# Design review: a minibinder against a Pseudomonas response regulator

The target is a response regulator from Pseudomonas, possibly a single domain of it.

Target sequence: MFNALVVDDHPFIRASVKMVLAAAGFEVVAEADNGVDAVQLARELKPELILLDISMPLLDGLGVISRVTELRLPSKILVLTALEPAFYAKRCMSAGAHGYRSKSEDVKELSKAIKVIMDGDTRFPMLASSSFRGIDVDSSEQELV

Starting binder: SFFSQFLDAERRLEEKGDPGVEILEAEYEPRRIGNIPYDVITIYYRKPSGEEDVFTAYFLANQ

Computed backbone of the complex, before any changes:
């Protein structure tokens, strides 16, 4: 059983994410609605997974990723957000996140990303400008958008 | 989508005048009403007053 921290300033989103995480066999050990609390809880609880929205004040959300990485916490960071991946996914990857999924996607895409990340890989959306002939690839060959 | 339906449900509850709630339990299930398929979100919640209540939001299911 893995522990998770859920970070989103929308209580309904936190409830929906907890449903997905429970079905994936995670225990949600804490919730946060802001980045300051998120970093503190991550440091205290050292969850295996952090589900993080960055559409809170943007610097706060990206700041959480950077702080967790700087503190060398063992937590995997999966971003789930409404923000456009073409602009934000690369910034999240550069800051140290392990995956990026959109709230507009089918919920199965989040479930798949969780499995990939917990197996030690990364999961980011494919750049539209990638010239590889119509093949989407996993974390070992991904390019950010 | 699943998550956007929850965001919409949150907005609907706030518009009904119940902001600032604590979520106790959430359910998501398909349901047919008058032969029309819906995705139904049910939220059990506590108001700031301490009163508990239930809120249900209906979304036309994709076909």
């Amino acid at each position: 059983m893995f522990n998770a921290l859920v970070v989103d300033d929308h209580p309904f989103i936190r409830a929906s994410v907890k449903m997905v995480l429970a079905a994936a066999g995670f225990e949600v050990v804490a919730e946060a609605d802001n980045g300051v609390d998120a970093v503190q809880l991550a440091r205290e609880l050292k969850p295996e997974l952090i589900l993080l929205d960055i559409s809170m004040p943007l610097l706060d959300g990206l700041g959480v990723i950077s702080r967790v990485t700087e503190l060398r916490l063992p937590s995997k960071i999966l971003v789930l957000t409404a923000l456009e991946p073409a602009f934000y996914a690369k910034r999240c990857m550069s800051a140290g996140a392990h995956g990026y999924r959109s709230k507009s996607e089918d919920v199965k895409e989040l479930s798949k990303a969780i499995k990939v990340i917990m197996d030690g890989d990364t999961r980011f959306p494919m750049l539209a400008s990638s010239s590889f002939r119509g093949i989407d690839v996993d974390s070992s060959e991904q390019e950010l958008v | 989508s699943f998550f956007s339906q929850f965001l919409d449900a949150e907005r609907r509850l706030e518009e009904k005048g119940d902001p600032g709630v604590e979520i106790l339990e959430a359910e998501y299930e398909p349901r047919r009403i008058g032969n029309i398929p819906y995705d139904v979100i049910t939220i059990y919640y506590r108001k700031p007053s301490g009163e508990e209540d239930v809120f249900t939001a209906y979304f036309l299911a994709n076909q």

Every structure and effect here comes from comparing computed models, and none is measured.

Mutant 1 combines D8E and I23V. In the binder's first helix, D8 has no steady target contact, while I23, on the first strand, lies against target P11 and F12. Following these mutations, the binder is predicted to bind more tightly, and it becomes the incumbent. E8 stays out of contact, and V23 keeps both partners and adds target A15. The smaller valine may let the strand settle closer, although neither mutation is tested alone.

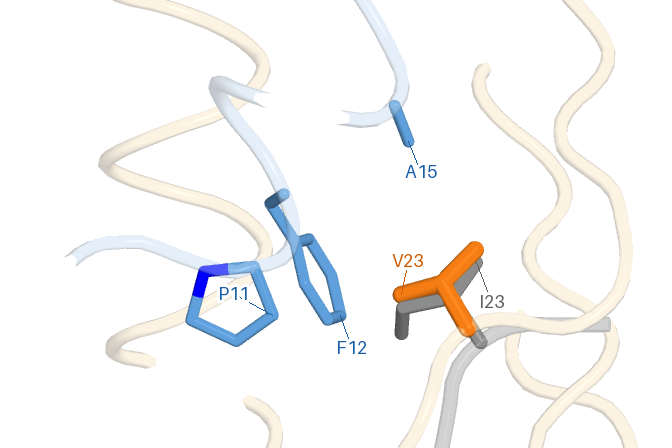
I23V beside target P11, F12 and A15, with the old side chain gray, the new one orange and target residues blue. Dashes in these pictures mark polar contacts in a single prediction; a bond that most other predictions lack is treated as absent in the text.

Mutant 2 carries E25K, reversing the charge of a first-strand residue with no lasting target contact. With lysine here, predicted affinity rises, and the mutation joins the incumbent. K25 makes no steady contact either, so the contacts do not explain the gain.

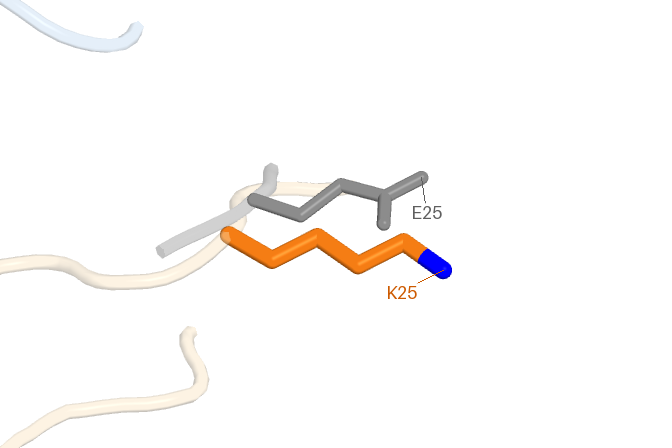
E25K, with no target residue close enough to draw.

Mutant 3 pairs V23Q with F55Q. Binder V23 rests on target P11, F12 and A15, and F55, on the third strand, just grazes target F12. In the presence of both glutamines, modelled binding appears greatly diminished, and the incumbent stays. No reliable pose emerges. Polar amides probably suit this nonpolar patch poorly, and losing F55 could also loosen the binder's core, but the two effects cannot be separated.

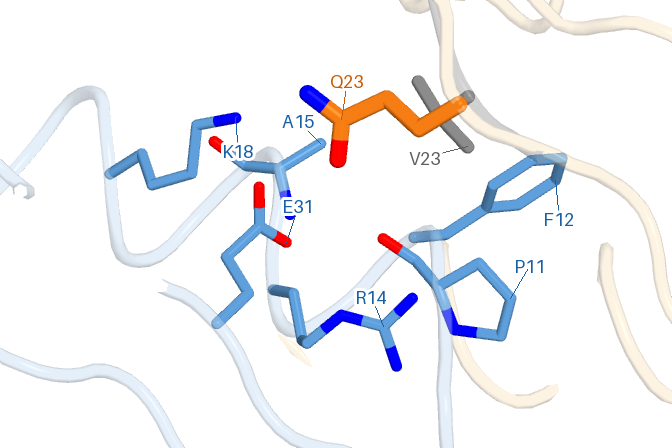
V23Q with target P11, F12, R14, A15, K18 and E31.

Mutant 4 carries V23L alone, replacing the valine that meets target P11, F12 and A15. This mutation sharply weakens predicted affinity and is dropped. The model cannot place the binder with confidence, so being hydrophobic is not enough here. Valine and the original isoleucine both branch at the beta carbon, a shape that suits strands and may fit this spot better than leucine or glutamine.

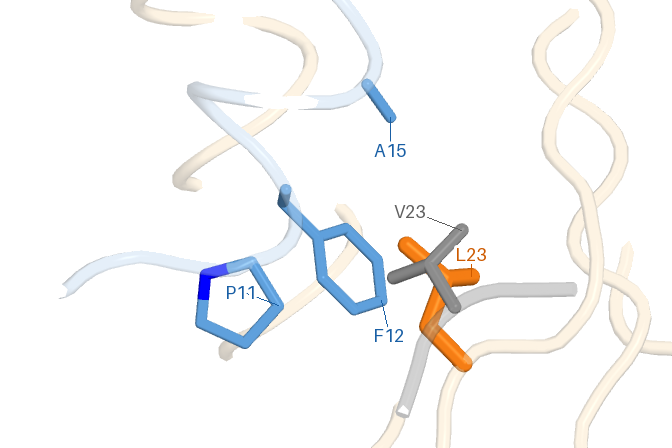
V23L with target P11, F12 and A15.

Mutant 5 carries F3Q. Binder F3, in the first helix, sits among target S16, V17, V20, L80, K103, V107 and L110. Following F3Q, the binder is expected to bind far less tightly, and the incumbent stands. There is no dependable pose to inspect. The likely cost is exchanging a large nonpolar ring for a polar amide in a mostly hydrophobic pocket.

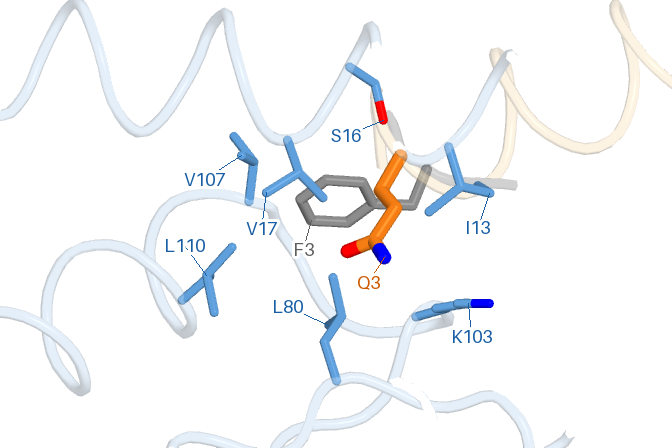
F3Q laid onto the earlier design's pose, with target I13, S16, V17, L80, K103, V107 and L110.

Mutant 6 combines F3Y and E10P in the first helix. Binder F3 occupies the pocket, while E10 touches target H10, P11 and F12 and hydrogen-bonds to H10 and the F12 backbone. When both go into the binder, predicted affinity falls steeply, and neither is kept. The placement is uncertain. Tyrosine may bury an unpaired hydroxyl, and proline may disrupt the helix, so either could be responsible.

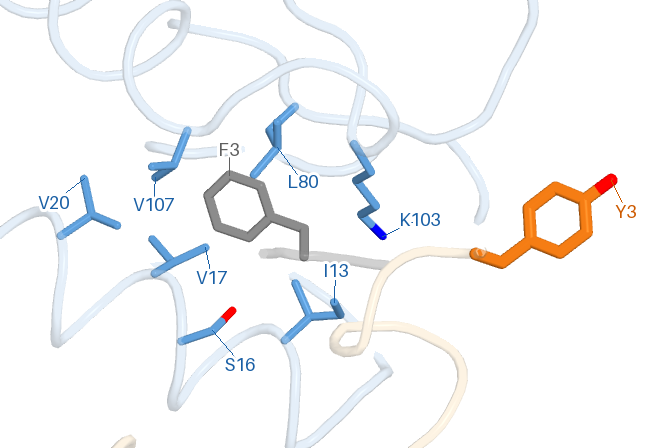
F3Y laid onto the earlier design's pose, with target I13, S16, V17, V20, L80, K103 and V107.

Mutant 7 pairs F3L with L13V, changing the pocket residue and a first-helix leucine that leans on target F12. With this pair, computed binding appears much diminished, and the incumbent is retained. No convincing pose forms. Leucine may underfill the pocket, while valine is shorter than L13 and less comfortable in a helix. This mutant cannot apportion the loss.

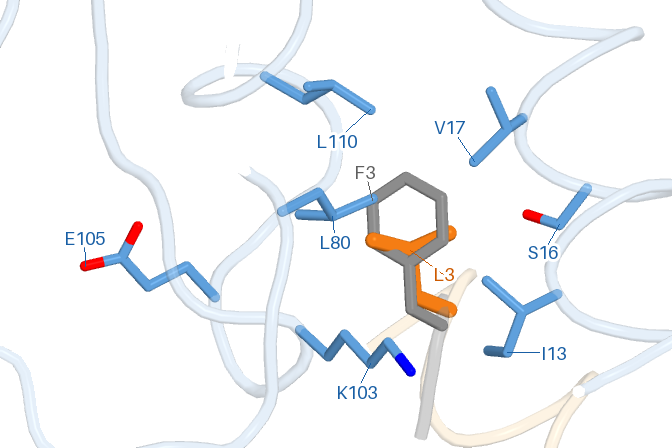
F3L with target I13, S16, V17, L80, K103, E105 and L110.

Mutant 8 carries L7F. Binder L7, a helical turn beyond F3, contacts target H10 and I13. The mutation greatly weakens predicted affinity and is set aside. The model finds no trustworthy arrangement of the complex. A rigid aromatic ring is plausibly too bulky for the space leucine occupies.

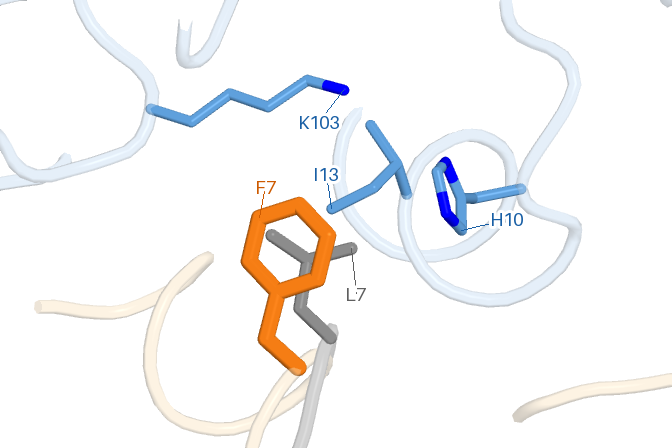
L7F with target H10, I13 and K103.

Mutant 9 carries E10A, removing the glutamate that hydrogen-bonds to target H10 and the F12 backbone and touches P11. Following E10A, the binder is predicted to bind about as tightly as the incumbent, which stays. A10 touches only target F12, and binder V21 gains contact with that ring as L13 loses it. The hydrogen bonds seem to contribute little on balance, perhaps because they cost desolvation and alanine favors the helix.

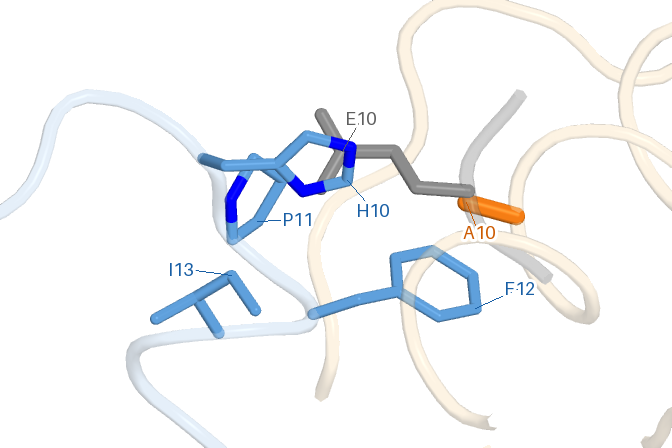
E10A with target H10, P11, F12 and I13.

Mutant 10 carries F3M, replacing the ring in the pocket around target V17, L80, V107 and L110. With methionine here, expected affinity falls a long way, and the incumbent remains. The pose is unresolved. Since methionine is nonpolar and fairly large, the pocket seems to need the broad, rigid shape of phenylalanine as well as its hydrophobicity.

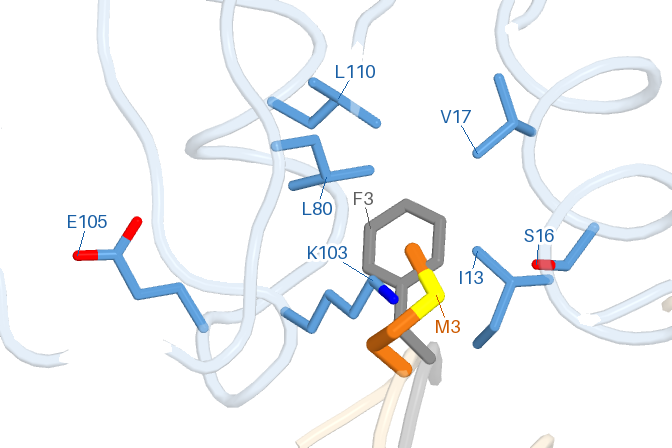
F3M with target I13, S16, V17, L80, K103, E105 and L110.

Mutant 11 carries I43V. Binder I43, on the second strand, touches target F12. In the presence of I43V, modelled binding appears enhanced, and this is the new incumbent. V43 keeps the same partner. Removing a methyl group may ease the fit around the ring, though the contacts alone show no reason for the gain.

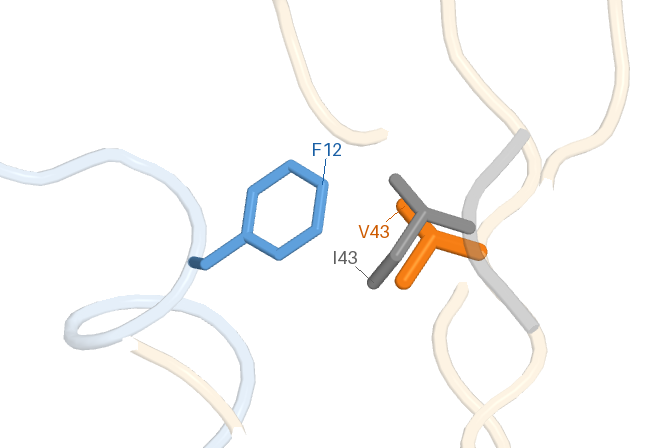
I43V with target F12.

Mutant 12 combines L7F and E10V. Binder L7 meets target H10 and I13, and E10 lies against target H10, P11 and F12, with hydrogen bonds to H10 and the F12 backbone. The pair severely weakens predicted affinity and is discarded. No credible pose results. L7F did the same by itself in mutant 8, so little can be concluded about valine at position 10.

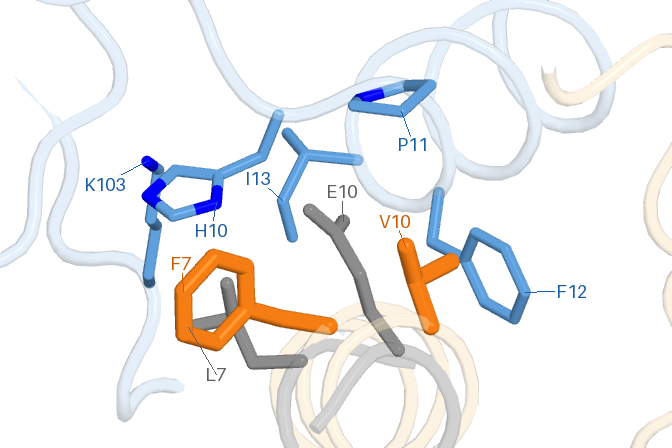
L7F and E10V laid onto the earlier design's pose, with target H10, P11, F12, I13 and K103.

Mutant 13 pairs F3A with A26V. Binder F3 fills the pocket, and A26, on the first strand, only brushes target A15 and M19. Following these mutations, the binder is expected to bind less tightly, and the incumbent holds. The pose shifts: A3 just reaches target I13 and S16, V26 meets target P11, F12 and A15, and binder F2 takes over target V17, L80 and K103. Binder L7 and E10 lose target H10, and A9 loses target F12. Partial replacement of one phenylalanine by its neighbor may explain why the loss is milder than with the other F3 mutants, though V26 could also contribute.

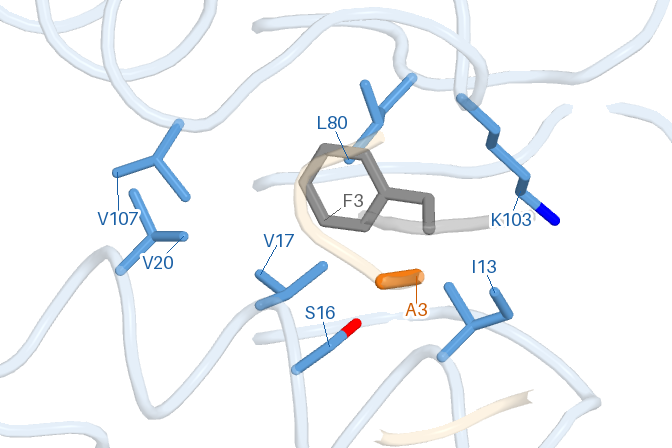
F3A with target I13, S16, V17, V20, L80, K103 and V107.

Mutant 14 carries R31E, a charge reversal at a first-strand position with no steady target contact. With glutamate here, predicted affinity holds about level, and the incumbent is unchanged. E31 also stays clear of the target, consistent with its charge mattering little alone.

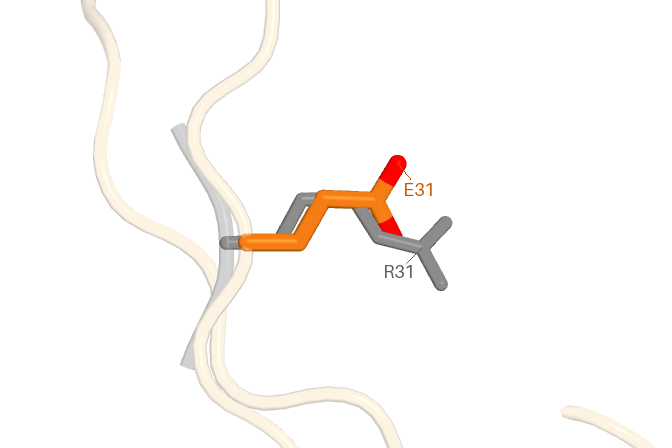
R31E, with no target residue near enough to show.

Mutant 15 combines R31E with D39Y on the binder's second strand. Neither original residue is in steady contact with the target. In the presence of both mutations, computed binding appears enhanced, and both enter the incumbent. The new residues make no steady contact either. Because R31E alone is neutral, the gain points to D39Y, by itself or together with E31. Tyrosine suits strands better than aspartate and may steady the sheet, but the contacts offer no explanation.

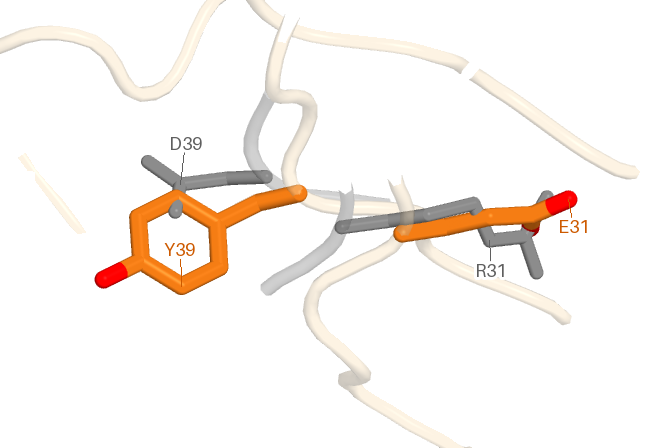
R31E and D39Y, with no target residue close enough to draw.

Mutant 16 carries A9P. Binder A9 sits within the first helix, against target F12. The mutation drastically weakens predicted affinity and is not kept. The binder has no well-defined placement. Proline lacks a backbone amide hydrogen and probably distorts the helix that presents most of the interface.

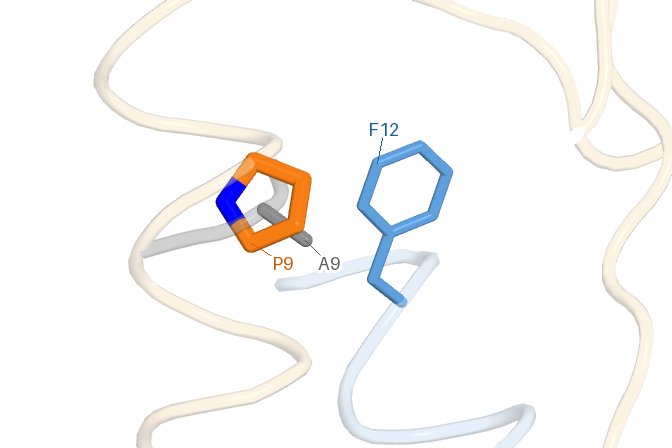
A9P with target F12.

Mutant 17 pairs F2Y with F6L in the first helix. Binder F2 covers target S16, V20 and V107, and F6 lies on target F12 and S16. Following these mutations, the binder is predicted to bind far less tightly, and the incumbent stays. Y2 hydrogen-bonds to target S16 and keeps V107 but loses V20, while L6 touches only target I13. Binder F3 also gains target I13 and loses S16 and V17. The new hydrogen bond apparently cannot offset the disturbed packing, although neither mutation can be singled out.

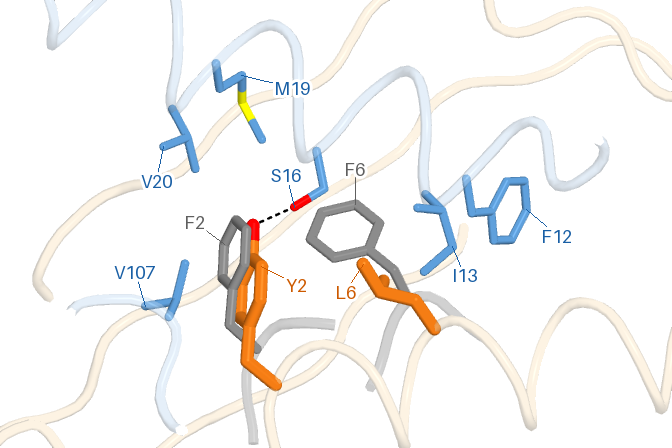
F2Y and F6L with target F12, I13, S16, M19, V20 and V107.

The best design is mutant 15, which carries D8E, I23V, E25K, R31E, D39Y and I43V. Its interface is modelled with confidence, and its predicted binding is far better than that of the starting binder.

Final binder: SFFSQFLEAERRLEEKGDPGVEVLKAEYEPERIGNIPYYVITVYYRKPSGEEDVFTAYFLANQ

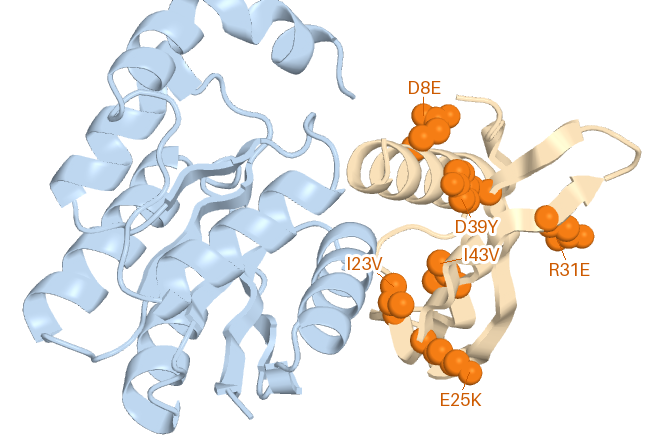
The whole final complex, with the target pale blue, the binder pale orange and side chains that differ from the start as orange spheres.

For this target, the predictions favor an intact helix covering two largely nonpolar sites. At the pocket around target V17, L80, V107 and L110, they favor phenylalanine at binder position 3, flanked by F2 and F6, with leucine at position 7 against target H10 and I13. Around target F12, they favor a snug ring of binder F6, A9, L13 and the compact strand valines V23 and V43. Position 10 accepts glutamate or alanine, so its hydrogen bonds look optional. Outside the interface, K25 and the E31 and Y39 pair are favored for reasons that remain unclear.

The predictions argue against glutamine or methionine at position 3, leucine at 23, phenylalanine at 7 and proline within the helix. The other replacements of F3, and those of F2, F6, L13 and F55, are disfavored only as parts of pairs, so their individual costs are unknown.